Substitutions in a minibinder against an avian syntaxin-8-like protein

The target was a syntaxin-8-like protein from birds (Neognathae), possibly a single domain of it. The site lay along one helix, taking in the loop before it and a tyrosine on another helix.

Target sequence: PPLVRRLSLYDASCQIAQEIAEKIQERNRYQRNGESSAKLNVVIRSSLQNLREKIDQLKDLLLRAVSTHQVTQLEGDRRQNLVDDLLTRQKQLQASYKNEGPEPDMI

Starting 80-residue minibinder: MSEKMKKLLDEIADEIAKIAKARGLAKLKPPSMYQLGYGVLRDDYPGESDEVINRLAAALYKRLMKRIEKLEAEEAAAAS

The two are predicted to dock like this:
Amino acid sequence: PPLVRRLSLYDASCQIAQEIAEKIQERNRYQRNGESSAKLNVVIRSSLQNLREKIDQLKDLLLRAVSTHQVTQLEGDRRQNLVDDLLTRQKQLQASYKNEGPEPDMI
Amino acid sequence: MSEKMKKLLDEIADEIAKIAKARGLAKLKPPSMYQLGYGVLRDDYPGESDEVINRLAAALYKRLMKRIEKLEAEEAAAAS
């Protein structure tokens, strides 16, 4: 039987980020057509928070690996850059969601 | 409250409950579920007054908690 490949937390987080991007584009199509995107908005908002939680988990795992000498400082720095890039993408997705959604009325 | 609004609140509650069940009910806490629903209502009605959105969010939360309580009861029965 074929081996079931297990995704790392990092790989799973990257896949979640890609899925969010696709759902934002789908939401934008609904908005342009004047259709309700309420269900997609629930999914997008929930996925953005889920991605943030996974990023926090990655940060915690990295801190533990460095503090217990499971990785060299150089490898720790490399992984920190990957986590920082993922956080940047999450922030970009959140901005894309808010900037392309319906414009709020005056506050 | 209009029938169109009731349908919207039910659709949002259904989707949040679906997500809560898929993640595990212990992981998606009630304050987070409230904030999720509030954000979606604000997105769908960006020009609506805070007063109206707060009332809709409360109505949504009531619908959602009924669904969560039902799911919790179902999980407790399955575990026994």
């Amino acid at each position: 039987p074929p081996l079931v490949r297990r995704l790392s937390l990092y790989d799973a987080s990257c896949q979640i980020a890609q899925e969010i991007a696709e759902k934002i584009q789908e939401r934008n199509r609904y908005q342009r057509n004047g259709e309700s995107s309420a269900k997609l908005n629930v999914v997008i908002r929930s996925s953005l928070q889920n991605l943030r939680e996974k990023i926090d988990q990655l940060k915690d795992l990295l801190l533990r690996a460095v503090s217990t000498h499971q990785v060299t400082q150089l490898e720790g720095d490399r992984r920190q850059n990957l986590v920082d890039d993922l956080l940047t993408r999450q922030k970009q997705l959140q901005a894309s969601y808010k900037n392309e959604g319906p414009e709020p009325d005056m506050i | 409250m209009s029938e169109k609004m009731k349908k919207l609140l039910d659709e949002i509650a259904d989707e949040i409950a679906k997500i809560a069940k898929a993640r595990g009910l212990a992981k998606l806490k009630p304050p987070s579920m409230y904030q999720l629903g509030y954000g979606v209502l604000r997105d769908d009605y960006p020009g609506e007054s805070d007063e109206v959105i707060n009332r809709l969010a409360a109505a949504l939360y009531k619908r959602l908690m009924k669904r969560i309580e039902k799911l919790e009861a179902e999980e407790a029965a399955a575990a026994s």

Every structure and binding outcome described here was computed, not measured.

Initially, the binder's first helix laid Ile12, Glu15, Ile16, Ile19 and Arg23 along the target from Ala38 to Asn50. Its second helix, through Leu36, Gly39, Val40, Asp43 and Asp44, met the same stretch and target Tyr97. Each trial substituted binder residues in the best design so far, the incumbent.

In trial 1, Ile12Thr/Glu15Leu/Val40Ile/Asp43Lys weakened predicted binding. The binder took a different pose, with positions 12, 15 and 40 losing steady contact. Asp43 had paired with target Arg45, whereas Lys43 paired with target Asp85, suggesting that the charge reversal helped displace the binder.

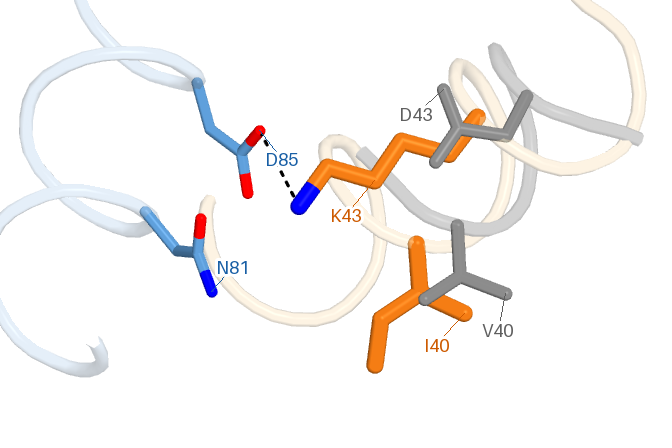
Asp43Lys and Val40Ile near target Asn81 and Asp85, with the old binder laid onto the new pose (old side chains gray, new ones orange, target residues blue). The close-ups each come from a single predicted structure, whose polar contacts are dashed; the text goes by what most predictions agree on, which may be fewer bonds.

Trial 2, Ile19Met/Leu28Ser/Asp43Glu/Asp44Glu, was predicted to stabilize the complex and became the incumbent. Glu43 kept the salt bridge to target Arg45, while Glu44 hydrogen-bonded to target Ser36 instead of Asn41. Met19 retained target Ser46 but left Val42, and position 28 remained outside the interface. The longer acids may have reached their partners more comfortably, though neither was tested alone.

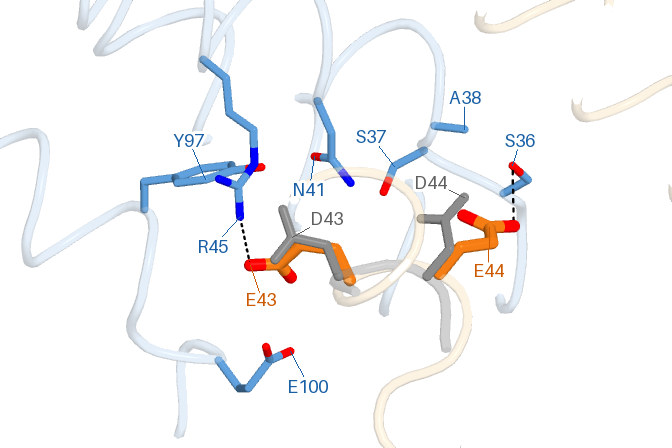
Asp43Glu and Asp44Glu with target Ser36, Asn41, Arg45 and Tyr97.

Glu15Gln/Arg23Ala/Leu36Tyr/Glu44Leu, in trial 3, was far inferior by the score and gave no reliable pose. It removed the side chains bonding to target Glu53 (from Arg23) and Ser36 (from Glu44), and tyrosine may have crowded the space Leu36 had filled against target Val42 and Arg45.

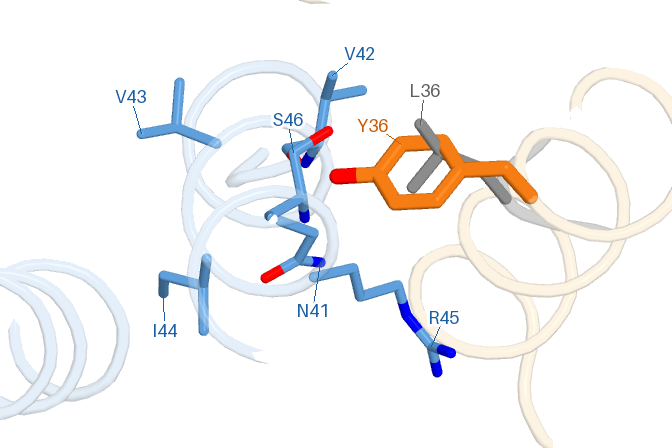
Leu36Tyr laid onto the earlier pose, beside target Val42, Arg45 and Ser46.

With Met19Ile/Gly39Asp/Glu44Ile/Glu72Ala in trial 4, predicted binding was much weaker. Asp39 gained a salt bridge to target Arg45, and Ile19 touched target Val42 and Val43. However, Ile44 traded the hydrogen bond to target Ser36 for contact with Ala38, and binder Leu36 and Val40 lost packing, which perhaps outweighed the gains. Position 72 made no steady contact.

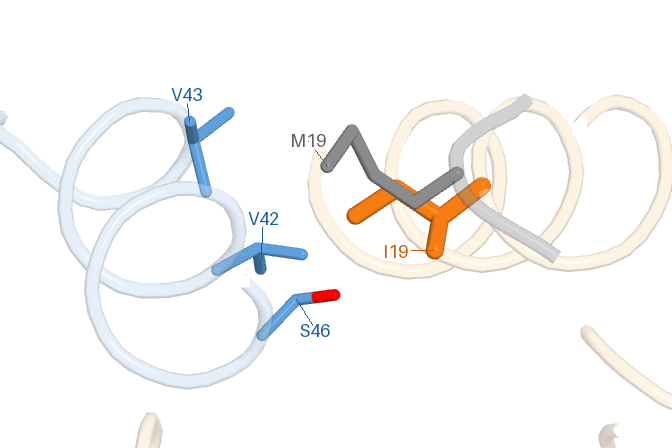
Met19Ile with target Val42, Val43 and Ser46.

Trial 5 introduced Val40Ile/Glu44Ile, which was predicted to destabilize the complex greatly. No convincing pose emerged. Val40 had nestled among target Ala38, Asn41 and Val42, possibly with no room for another carbon, and isoleucine could not replace Glu44's hydrogen bond.

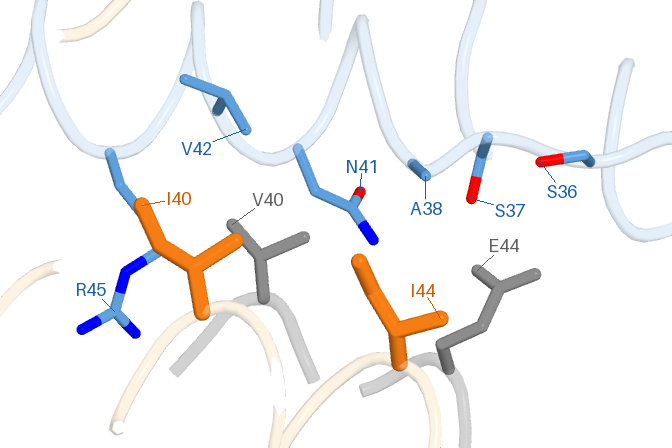
Val40Ile and Glu44Ile near target Ser36, Ala38, Asn41 and Val42.

In trial 6, Glu15Thr/Gly39Asp/Val40Ala/Glu44Asp was far inferior by the score, leaving the binder's placement uncertain. Alanine may have underfilled Val40's niche, and aspartate at 44 may have fallen short of target Ser36.

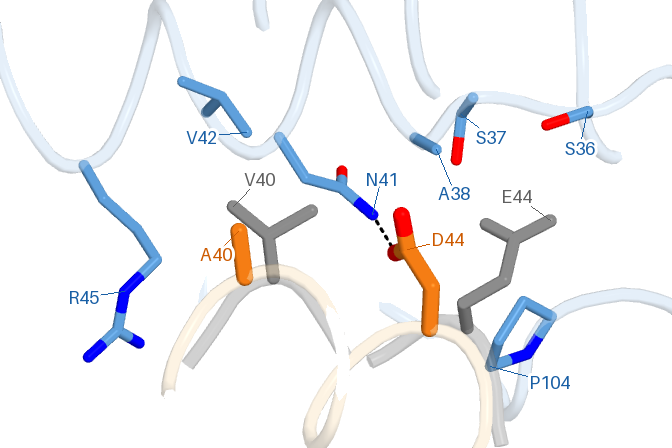
Glu44Asp and Val40Ala near target Ser36, Ala38, Asn41 and Val42.

Ile16Val/Glu43Met made predicted binding much weaker in trial 7, with no dependable pose. Methionine lacked the charge that had paired Glu43 with target Arg45, and valine offered less surface to target Val42. Either loss could have mattered.

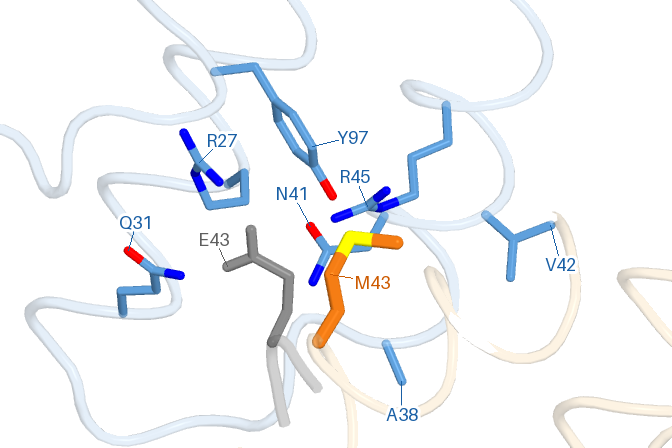
Glu43Met laid onto the earlier pose, near target Asn41, Arg45 and Tyr97.

Trial 8 tested Arg23His/Gly39Ser, which strengthened predicted binding and was carried forward. His23 gave up arginine's salt bridge to target Glu53 and lay against Ser46 and Asn50. Ser39 packed against target Arg45, which glycine had only grazed. Binder Glu15 also reached target Lys39, and Met19 reached target Val43, so a closer overall fit plausibly repaid the lost charge pair.

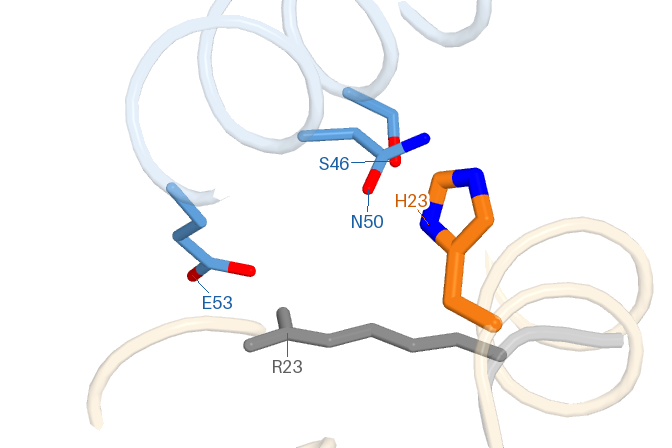
Arg23His with target Ser46, Asn50 and Glu53.

For Leu8Val/Ile12Ser, in trial 9, the prediction was a greatly destabilized complex without a settled pose. Leu8 had only brushed the target, so losing Ile12's nonpolar cover over target Ala38 seemed the likelier cause, although both substitutions could also have loosened the binder's helix.

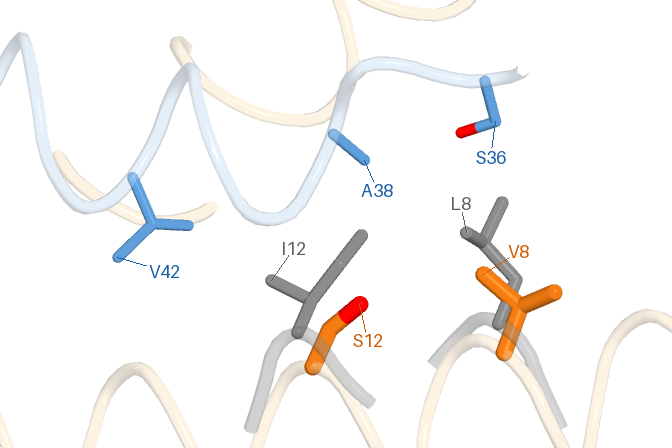
Ile12Ser and Leu8Val laid onto the earlier pose, near target Ser36, Ala38 and Val42.

Trial 10, Leu36Thr/Ser39Gln/Glu43Asn/Glu44Leu, was far inferior by the score and could not be docked reliably. It altered three residues touching target Arg45. Among them, Glu43 had supplied the salt bridge and hydrogen bonds to target Asn41 and Tyr97, a network that short, neutral asparagine was unlikely to sustain.

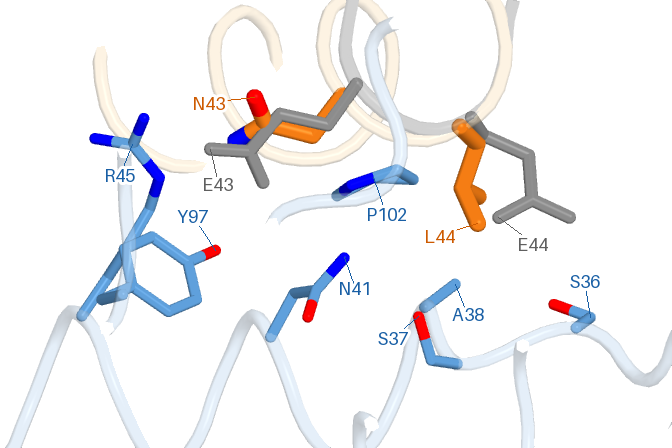
Glu43Asn and Glu44Leu laid onto the earlier pose, near target Ser36, Asn41, Arg45 and Tyr97.

Predicted binding was weaker with Glu15Met/Ser39Ala/Glu43Asp/Glu44Tyr in trial 11. Asp43 held target Arg45 and Tyr97 but missed Asn41, and Tyr44 rested on target Ala38 instead of bonding to Ser36. The pose shifted, separating binder Ile12 from target Ala38 and Leu36 from target Val42. New contacts, including a hydrogen bond from His23 to target Asn50, apparently did not compensate.

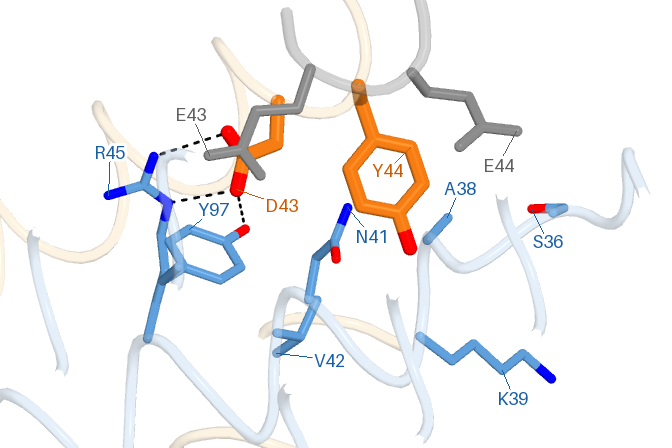
Glu43Asp and Glu44Tyr with target Ser36, Ala38, Asn41, Arg45 and Tyr97.

In trial 12, Glu15Gly/Glu44Asp was predicted to destabilize the complex severely, and the pose was unresolved. Glycine removed the side chain lying against target Lys39, Val42 and Val43 and may have made the helix too flexible. Aspartate again shortened the reach toward target Ser36.

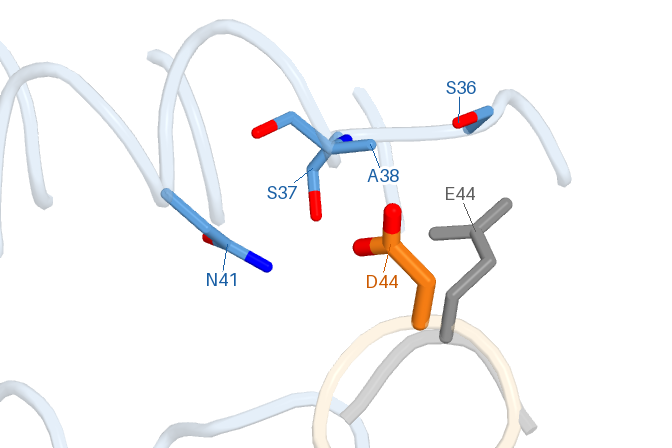
Glu44Asp laid onto the earlier pose, near target Ser36, Ala38 and Asn41.

His23Thr/Leu36Trp, in trial 13, gave much weaker predicted binding and no trustworthy pose. Threonine may have been too short to match His23's contacts with target Ser46 and Asn50, or tryptophan too bulky beside target Val42 and Arg45.

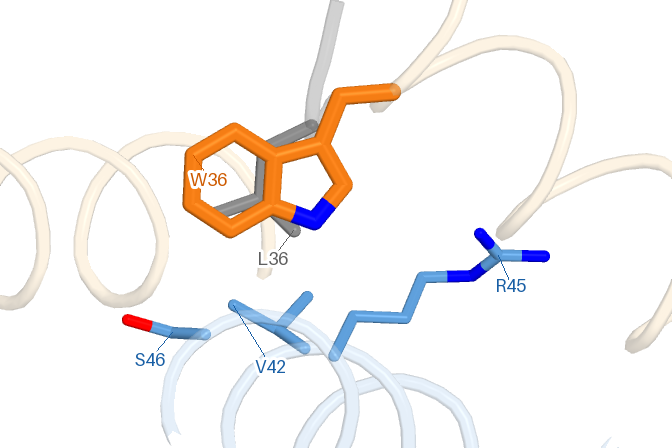
Leu36Trp near target Val42, Arg45 and Ser46.

Trial 14, Glu15Ala/Ile16Met, was superior by the score and replaced the incumbent. Both new residues touched target Val42, but position 15 lost target Lys39 and Val43, and binder Leu36 and Glu44 lost some packing. The contacts did not explain the gain, though alanine and methionine both suit helices well.

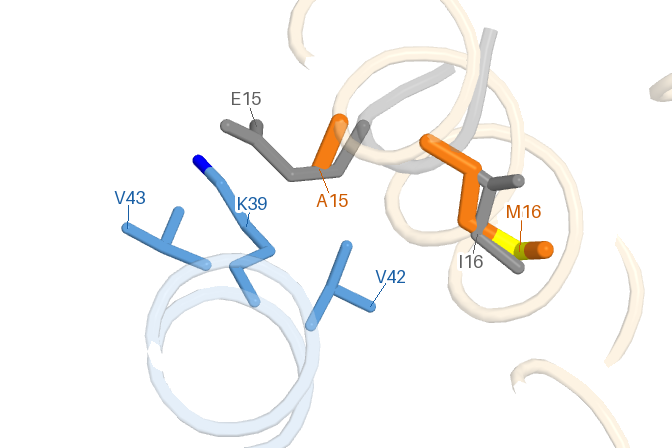
Glu15Ala and Ile16Met with target Lys39, Val42 and Val43.

With His23Glu/Glu43Asp in trial 15, predicted binding fell sharply. Glu23 scarcely reached target Ser46, to which histidine had hydrogen-bonded, and binder Met19 lost target Val43 and Ser46. Asp43 kept target Arg45 and Tyr97 but again missed Asn41, suggesting that charge alone did not replace glutamate's reach.

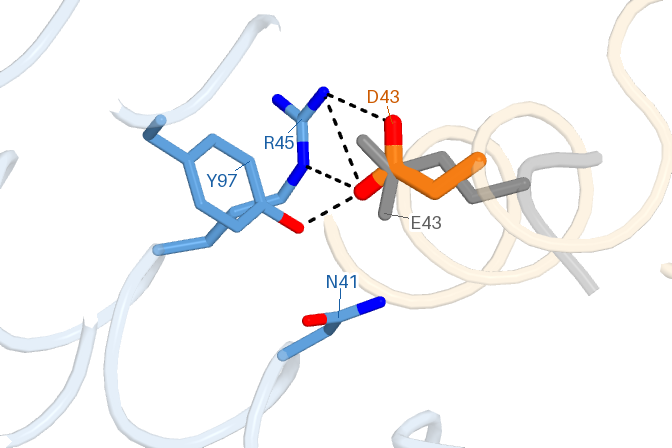
Glu43Asp with target Asn41, Arg45 and Tyr97.

Met16Ile/Glu44Gln was inferior by the score in trial 16. Ile16 still met target Val42 and Gln44 still hydrogen-bonded to target Ser36, so the contacts left the decline unexplained. Methionine's shape or glutamate's charge may have mattered.

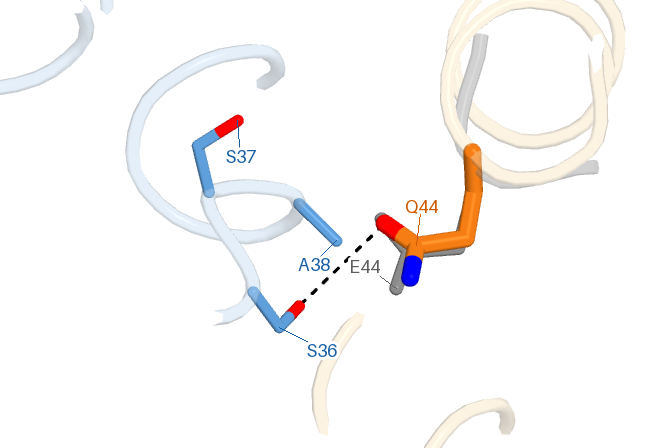
Glu44Gln with target Ser36, Ser37 and Ala38.

In trial 17, Ala15Phe/Met19Leu/His23Phe/Glu43Ser was predicted to destabilize the complex greatly, with no clear pose. Phe23 could not reproduce the hydrogen bond to target Ser46, nor Ser43 the salt bridge to target Arg45, and Phe15 may have crowded target Val42.

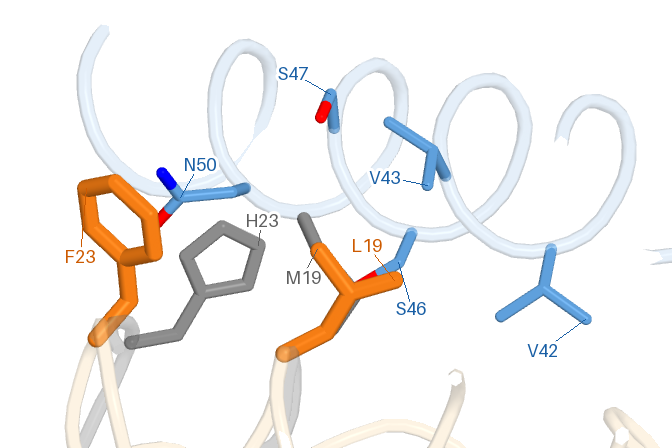
His23Phe and Met19Leu laid onto the earlier pose, near target Val43, Ser46 and Asn50.

Trial 18, Leu8Met/Glu44Lys, left predicted binding much weaker and the pose in doubt. Leu8 had been peripheral, whereas Glu44 had bonded to target Ser36. A lysine there might have been repelled by nearby target Lys39.

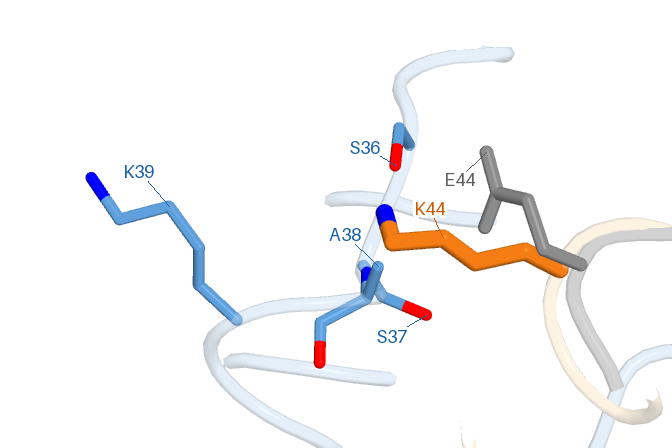
Glu44Lys laid onto the earlier pose, near target Ser36, Ala38 and Lys39.

The best design overall came from trial 14 and carried Glu15Ala/Ile16Met/Ile19Met/Arg23His/Leu28Ser/Gly39Ser/Asp43Glu/Asp44Glu. Its interface was confidently modelled, and its predicted binding was far stronger than the starting design's.

Final sequence: MSEKMKKLLDEIADAMAKMAKAHGLAKSKPPSMYQLGYSVLREEYPGESDEVINRLAAALYKRLMKRIEKLEAEEAAAAS

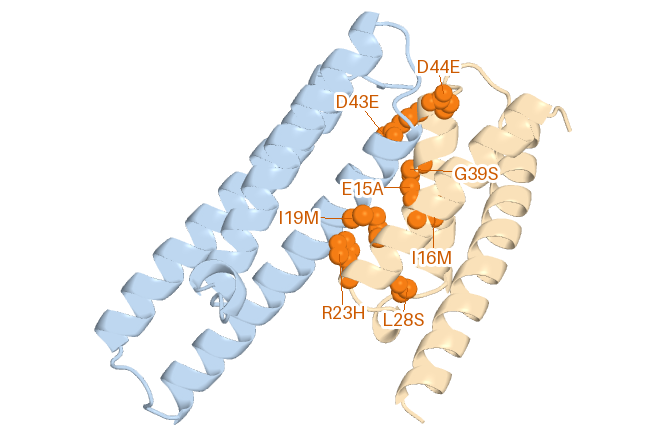
The whole final complex, with the target pale blue, the binder pale orange and side chains differing from the start as orange spheres.

Because substitutions always came in groups, preferences at single positions remained inferences. The predictions favored nonpolar cover for the target's Ala38, Val42 and Val43, supplied by binder Ile12, a small Ala15, flexible Met16 and Met19, and a medium-sized Val40. They also favored glutamate at binder position 43, long enough to join target Asn41, Arg45 and Tyr97, with Leu36 and a small Ser39 flanking that arginine. At the edges, they favored binder His23 against target Ser46 and Asn50, and Glu44 bonding to target Ser36.

The changes to avoid, judging by the variants with weaker predicted binding, were removing or shortening the acid at binder position 43 or 44, placing an aromatic residue at 36, resizing Val40, putting a small polar residue at 12, and introducing glycine at 15.